# Shaping a minibinder along the strands of a DUF4304 protein

A tyrosine sits partway along a valine-rich strand in our target, a DUF4304 domain-containing protein from Halomonas. Its candidate partner is a 75-residue minibinder. All the structures and binding effects here are computed, not measured.

Target sequence: MSNLEINEVQSSSVRHVARQFKWTVDTLYSQSWSAEGPASLIVNGALSIELYLKSFNAQMVFKGEYEIEPGVVGYEDVVTEVLSKGHQPSELYRNLPKYTKDWLVHQFEKEHPGYDLGHWFSQFDGVFINWRYLYEGNVSRVPVTDLLDLIAFLERRSQEIEENNGAIPKR

Starting binder: MRKVLRFSVRGKPYIAVFEPAPNSGGKEVKVNVRNLDTNAVLERTAPQALAEMTDAALVALAKRVARELDDIEEQ

Co-folded model of the target and the binder:
Amino acid sequence: MSNLEINEVQSSSVRHVARQFKWTVDTLYSQSWSAEGPASLIVNGALSIELYLKSFNAQMVFKGEYEIEPGVVGYEDVVTEVLSKGHQPSELYRNLPKYTKDWLVHQFEKEHPGYDLGHWFSQFDGVFINWRYLYEGNVSRVPVTDLLDLIAFLERRSQEIEENNGAIPKR
Amino acid sequence: MRKVLRFSVRGKPYIAVFEPAPNSGGKEVKVNVRNLDTNAVLERTAPQALAEMTDAALVALAKRVARELDDIEEQ
Repeated sequence: MSNLEINEVQSSSVRHVARQFKWTVDTLYSQSWSAEGPASLIVNGALSIELYLKSFNAQMVFKGEYEIEPGVVGYEDVVTEVLSKGHQPSELYRNLPKYTKDWLVHQFEKEHPGYDLGHWFSQFDGVFINWRYLYEGNVSRVPVTDLLDLIAFLERRSQEIEENNGAIPKR
Repeated sequence: MRKVLRFSVRGKPYIAVFEPAPNSGGKEVKVNVRNLDTNAVLERTAPQALAEMTDAALVALAKRVARELDDIEEQ
């Protein structure tokens, strides 16, 4: 069995799921003050960030190679495989491919001068794992404004990739 | 339903992914061709239903788009 693996700048299928959690976060945030559960907003936001980051570290795997004619092969299937694991945004960020990471850092500095992208991701480390303790005060204060800005930042980068046929735009 | 071809044009390796074009009712095909050496991509649509295309038609379309991508890269 012979498989072809192609690393993508960003997986469209993982990006799609990240956007669903972003939609959930935006919807929860738009509710009146009577809407319950800042914890649910924060957890959904952490999941959105996690999936955006995983989308930048994924590959297409082509399976079921067969010959159509000499010099032309076909594949029966193509699937997405995420290359990163875990739930810690800072770790997922550190493990991004270098070219992608450098681009994100450059764009973040333009939109948030003087702020460190890695630090912004680290603010949400532990949120997914420890969410049940939010009501007990065991988790660090979670800045909702930074969460929303970070998700929006990742979505803007995703739109740029889409508009550039799946590649990082030239500056 | 997607179809995938791997092939060479002018001695360079390519992969083409075909799927029905969005919002065409299955009457148009979208093909995404990638140069496996450079990772450059070119996407095109054609007024042919993917379900009705023969392998020969798919190969011809994929190679034409790959030649176009090669021409762009050589500029």

That tyrosine is the target's Tyr75, and the binder's first strand starts out paired alongside it. Every change is made in the binder, and each candidate is built from and compared with the best design so far, called the reference.

## 1. Positions 8 and 55

Problem: How does changing serine 8 to tyrosine and aspartate 55 to leucine stack up against the starting design?

Solution: Predicted binding is roughly level, so the start remains the reference. In the first strand, Tyr8 only grazes the target's Gly71, as serine did. In the helix, Leu55 rests against the target's Ile68, as aspartate did. Neither finds a new partner.

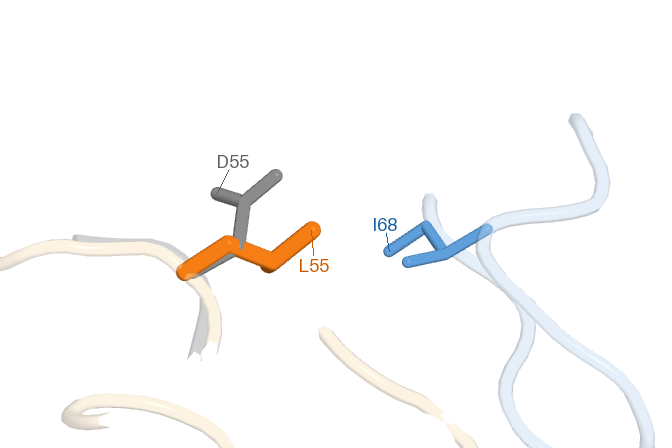
Aspartate 55 to leucine beside the target's Ile68, with the old binder laid onto the new pose, the old side chain gray, the new orange and target residues blue. Each close-up shows one of several predicted models, with close polar atoms joined by dashes; the discussion ignores those that don't recur across predictions.

## 2. Positions 4 and 6

Problem: Would changing valine 4 to glycine and arginine 6 to glutamate strengthen the binder's grip?

Solution: Yes, the predicted grip strengthens, and this becomes the reference. Gly4 gives up valine's packing against the target's Phe62 and Tyr75, while Glu6 loses arginine's packing and its salt bridge to the target's Glu65. Both keep their backbone pairing. Meanwhile, the binder's Arg2 gains hydrogen bonds to the target's Val78 and Thr80. Removing bulk may let the strands pair further along, though neither change is tested alone.

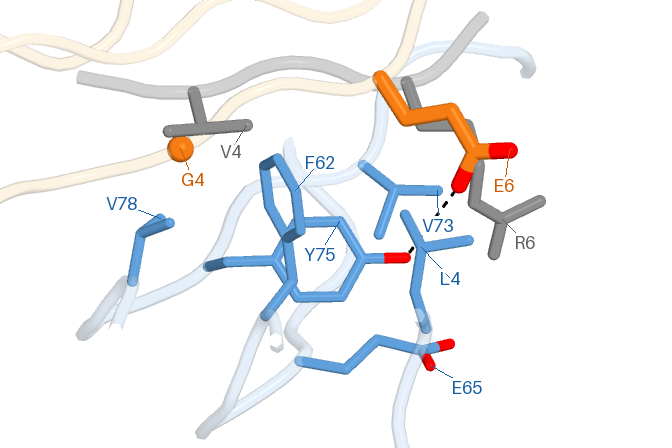
Valine 4 to glycine and arginine 6 to glutamate, with the target's Phe62, Glu65, Val73 and Tyr75.

## 3. Positions 4 and 40

Problem: Does changing glycine 4 to glutamine and alanine 40 to glycine give the target a stronger partner?

Solution: No, a weaker one is predicted, and the reference stays. Gln4 adds contact with the target's Phe62 and Val78, but the binder's Arg2 loses its backbone pairing with Val78 and its bond to the target's Thr80. In the fourth strand, Gly40 loses alanine's faint touch on the target's Asn165. Glutamine may be crowding Arg2 out.

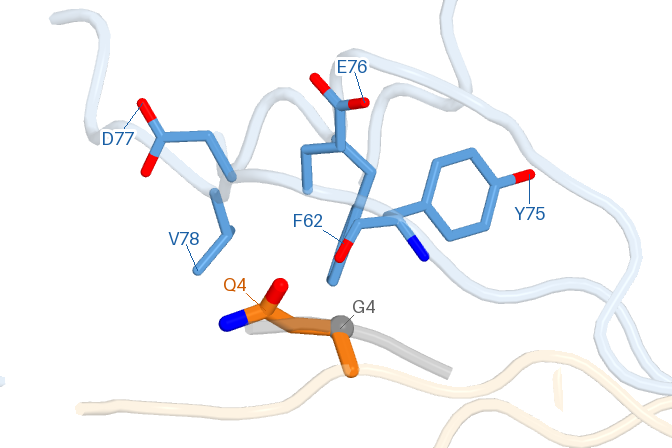
Glycine 4 to glutamine, with the target's Phe62, Tyr75 and Val78.

## 4. Positions 4 and 41

Problem: How does changing glycine 4 to tyrosine and valine 41 to tyrosine affect the favorability of binding?

Solution: It falls steeply in the prediction, so neither change is kept. Tyr4 spreads across the target's Phe62 and Tyr75 through Val78, while the binder's Arg2 loses its hold on Val78. Tyr41 contacts the target's Asn165 and Gly166 but forfeits valine's backbone pairing with Asn165. Extra packing seems a poor trade for backbone hydrogen bonds.

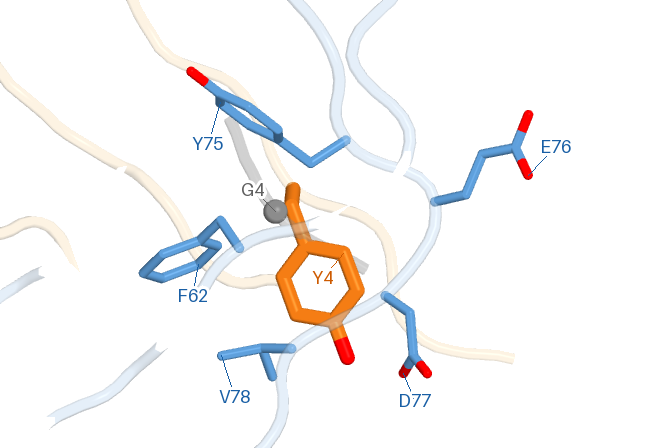
Glycine 4 to tyrosine, with the target's Phe62, Tyr75, Glu76, Asp77 and Val78.

## 5. Positions 1 and 2

Problem: Where does changing methionine 1 to serine and arginine 2 to methionine leave the binder?

Solution: Roughly level in predicted binding, so the reference holds. At the chain's tip, Ser1 brushes the target's Asp77, as methionine did. Met2 loses arginine's side-chain hydrogen bonds to the target's Val78 and Thr80, yet still pairs with and leans against Val78. The backbone pairing appears to be what counts here.

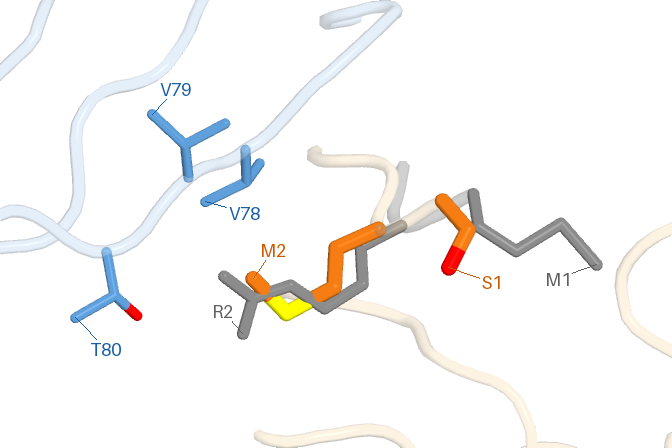
Methionine 1 to serine and arginine 2 to methionine, with the target's Val78, Val79 and Thr80.

## 6. Positions 4 and 34

Problem: Would changing glycine 4 to glutamine and arginine 34 to lysine tighten the grip?

Solution: No, the predicted grip is far weaker, and both are dropped. In the reference, Gly4 pairs with the target's Tyr75, and Arg34, in the third strand, forms a salt bridge with the target's Glu8. This candidate cannot be placed reliably on the target, so its contacts offer no explanation.

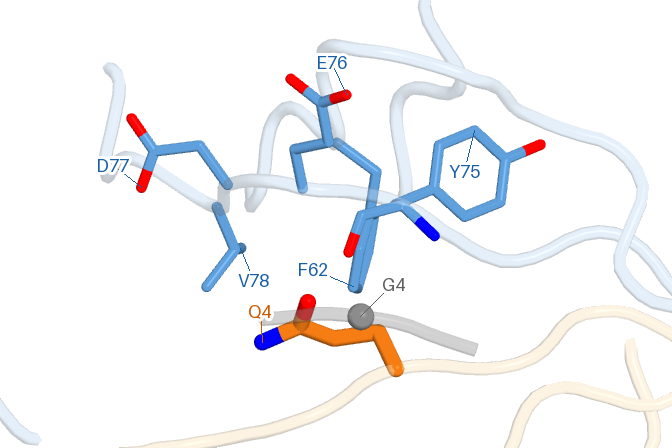
Glycine 4 to glutamine, with the target's Phe62, Tyr75 and Val78.

## 7. Positions 5 and 66

Problem: Does the target get a stronger partner from changing leucine 5 to isoleucine and alanine 66 to serine?

Solution: Yes, a stronger one is predicted, and both changes carry forward. Leucine only skimmed the target, whereas Ile5 settles against its Ile68. Isoleucine's branched shape generally suits strands, which may help. In the helix, Ser66 makes no lasting target contact, just like alanine. The binder's Arg34 also trades its salt bridge for contact with the target's Ile6, so the gain has no single clear source.

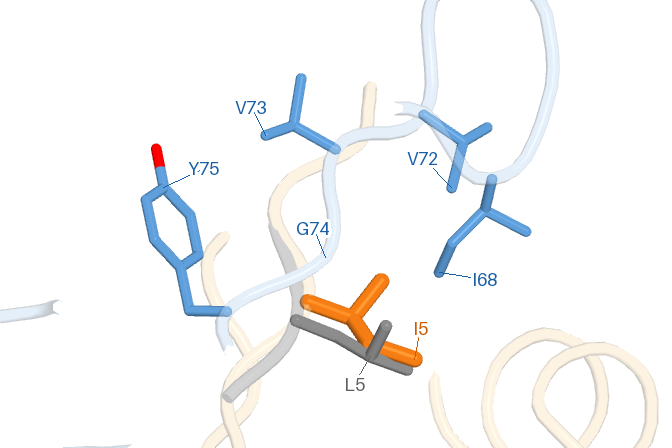
Leucine 5 to isoleucine, with the target's Ile68, Val72 and Tyr75.

## 8. Positions 36 and 59

Problem: What does changing leucine 36 to methionine and valine 59 to tryptophan do to the favorability of binding?

Solution: It is essentially unaffected in the prediction, and the reference stands. From its loop, Met36 firms up leucine's light contact with the target's Ile6. In the helix, Trp59 meets the target's Glu69 and Val72, whereas valine met Ile68. The large ring seems merely to swap partners.

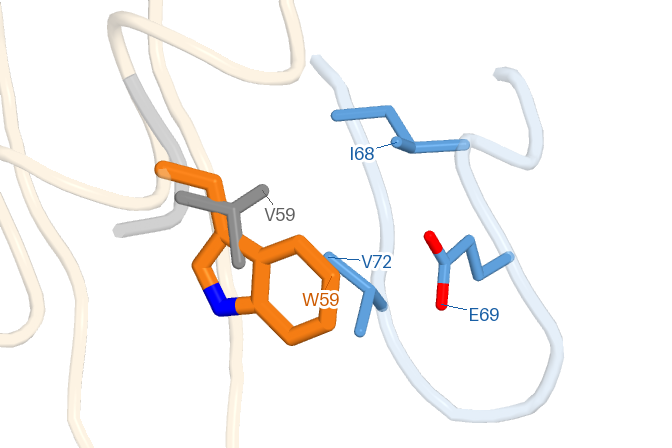
Valine 59 to tryptophan, with the target's Ile68, Glu69 and Val72.

## 9. Positions 4 and 5

Problem: How does changing glycine 4 to proline and isoleucine 5 to tyrosine compare with the reference?

Solution: It trails in predicted binding and is set aside. Pro4 nestles against the target's Phe62, Tyr75 and Val78 but loses the backbone bond to Tyr75, plausibly because proline has no amide hydrogen to donate. The binder's Arg2 also unpairs from Val78. Tyr5 keeps isoleucine's contact with the target's Ile68.

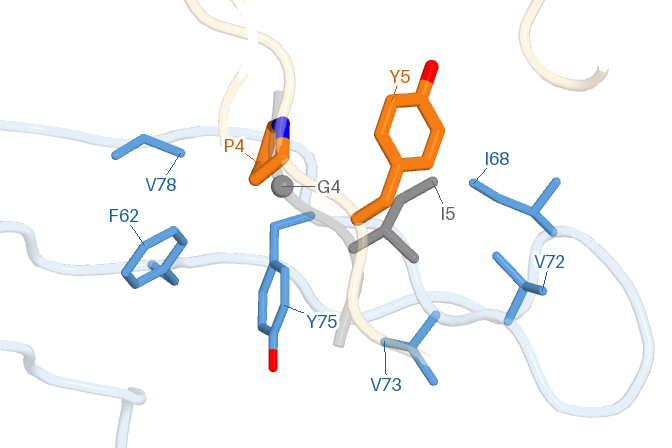
Glycine 4 to proline and isoleucine 5 to tyrosine, with the target's Phe62, Ile68, Tyr75 and Val78.

## 10. Positions 3 and 6

Problem: Would changing lysine 3 to valine and glutamate 6 to tyrosine firm up the binder's hold?

Solution: No, predicted binding stays about where it was, as does the reference. Val3, like lysine, hardly reaches the target. Tyr6 keeps the backbone pairing with the target's Val73 and exchanges a hydrogen bond to the target's Tyr75 for packing against Val73, apparently an even trade.

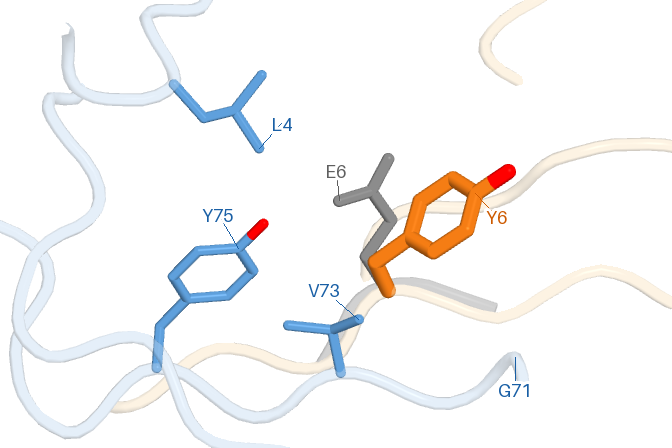
Glutamate 6 to tyrosine, with the target's Val73 and Tyr75.

## 11. Positions 41 and 43

Problem: Does changing valine 41 to alanine and glutamate 43 to leucine make a stronger partner?

Solution: No, an equivalent one is predicted, so neither is kept. Ala41 retains only a trace of valine's contact with the target's Asn165, and Leu43 grazes that residue, as glutamate did. These fourth-strand side chains seem to contribute little.

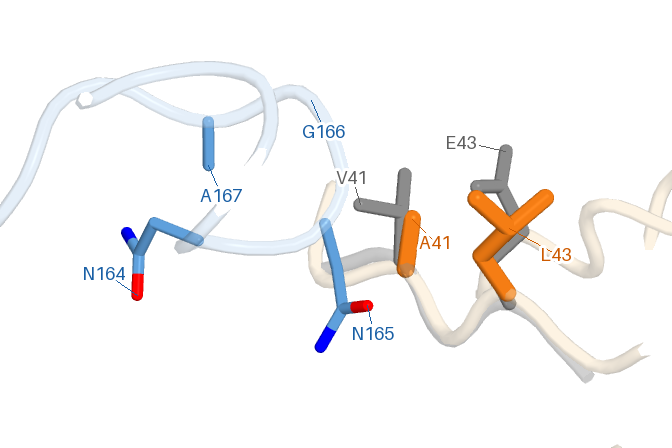
Valine 41 to alanine and glutamate 43 to leucine, with the target's Asn164, Asn165 and Gly166.

## 12. Positions 41 and 59

Problem: How does the favorability of binding respond to changing valine 41 to threonine and valine 59 to isoleucine?

Solution: The prediction scarcely moves, and the reference stays. Thr41 replaces valine's packing with a hydrogen bond to the backbone of the target's Asn165. The longer Ile59 reaches the target's Val72 as well as Ile68, without evident benefit.

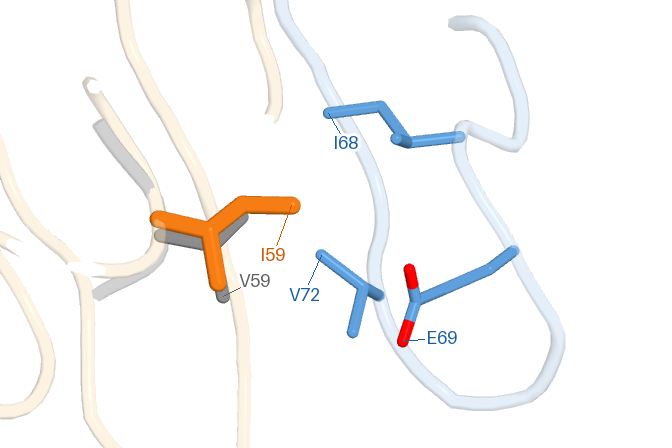
Valine 59 to isoleucine, with the target's Ile68 and Val72.

## 13. Positions 6 and 40

Problem: How does changing glutamate 6 to arginine and alanine 40 to phenylalanine stack up?

Solution: It comes out ahead in predicted binding and becomes the reference. Arg6 keeps glutamate's hydrogen bonds and regains packing against the target's Val73, though not its original salt bridge. Where alanine made no lasting contact, Phe40 lies against the target's Asn165 and Ala167. The binder's Val41 recovers backbone pairing with Asn165, and its Arg34 again bridges to the target's Glu8. The ring may steady this edge, but the changes share the credit.

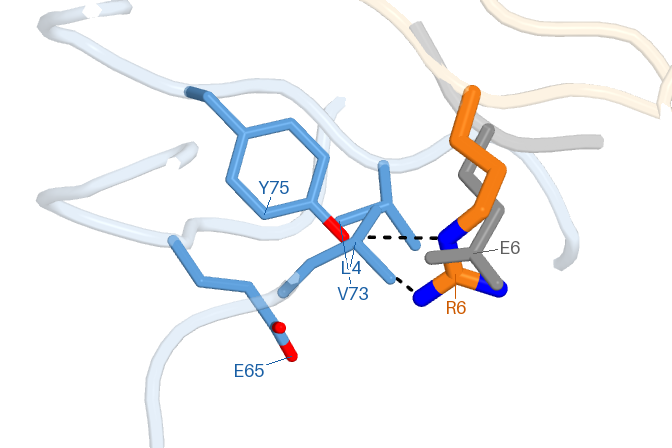
Glutamate 6 to arginine, with the target's Glu65, Val73 and Tyr75.

## 14. Positions 17 and 41

Problem: Would changing valine 17 to isoleucine and valine 41 to leucine strengthen the grip?

Solution: No, the predicted grip is much the same, and the reference holds. In the second strand, Ile17 meets the target's Met60, Phe62 and Val78, a greasy patch that valine already covers. Leu41 preserves the backbone bonds to the target's Asn165 and adds contact with Gly166.

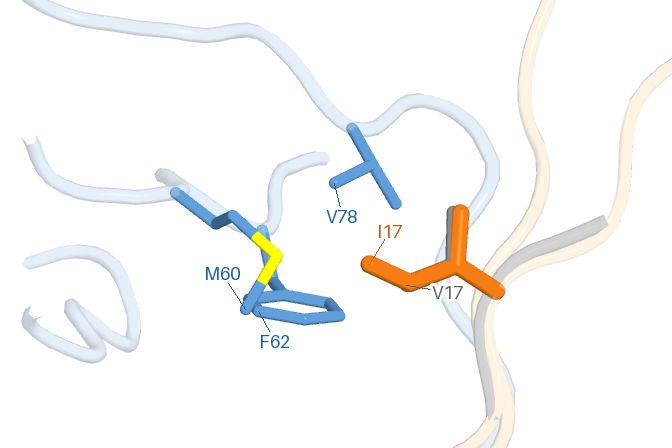
Valine 17 to isoleucine, with the target's Met60, Phe62 and Val78.

## 15. Positions 6 and 55

Problem: Is the binder a stronger partner after changing arginine 6 to tyrosine and aspartate 55 to glutamate?

Solution: No, it is predicted to be equivalent, and neither change is kept. Tyr6 maintains pairing and packing with the target's Val73 but drops the hydrogen bond to the target's Tyr75. Glu55 reproduces aspartate's hydrogen bond to the target's Tyr66 and its contacts with Tyr66 and Ile68. Both positions appear tolerant.

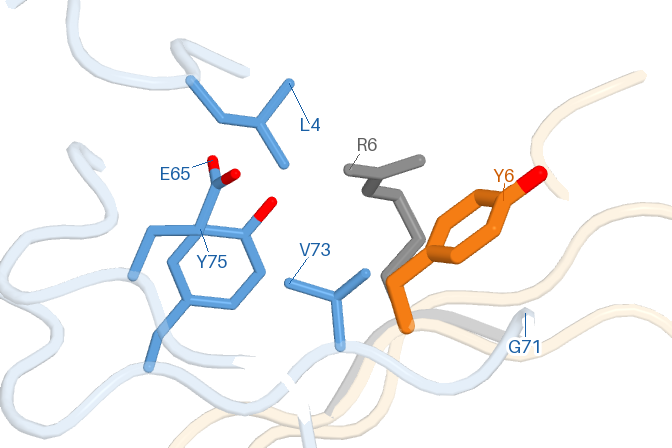
Arginine 6 to tyrosine, with the target's Val73 and Tyr75.

## What this target wants

Candidate 13 is the best overall, with a confidently modelled interface and far better predicted binding than the start. It carries Gly4, Ile5, Phe40 and Ser66, with position 6 back to arginine.

Final binder: MRKGIRFSVRGKPYIAVFEPAPNSGGKEVKVNVRNLDTNFVLERTAPQALAEMTDAALVALAKRVSRELDDIEEQ

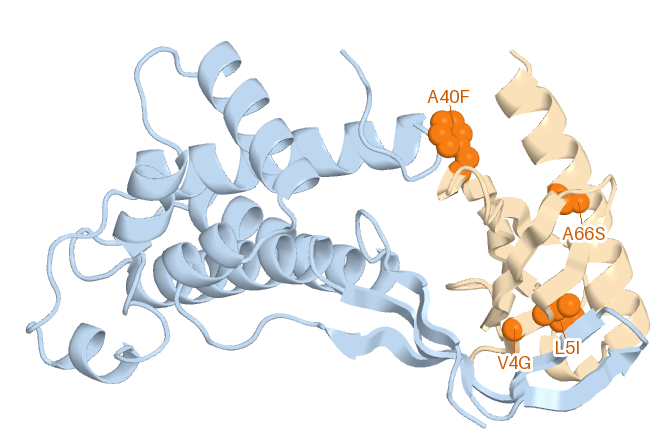
The final complex, with the target pale blue, the binder pale orange and side chains that differ from the start as orange spheres.

The predictions favor continuous strand pairing, joining binder positions 2, 4 and 6 to the target's Val78, Tyr75 and Val73. Positions 2 and 6 accept varied side chains, while glycine looks best at position 4.

Around that spine, they favor hydrophobic side chains: the binder's Ile15 and Val17 against the target's Phe62, and its Ile5, Phe7 and Val59 against the target's Ile68 or Val72. The best design also sets Phe40 and the backbone of Val41 against the target's Asn165, Arg34 against its Glu8, and Asp55 against its Tyr66.

Enlarging binder positions 17, 41 or 59 brings no predicted gain. Above all, the predictions argue against bulk or proline at position 4: always tested alongside another change, every replacement for glycine accompanies weaker modelled binding.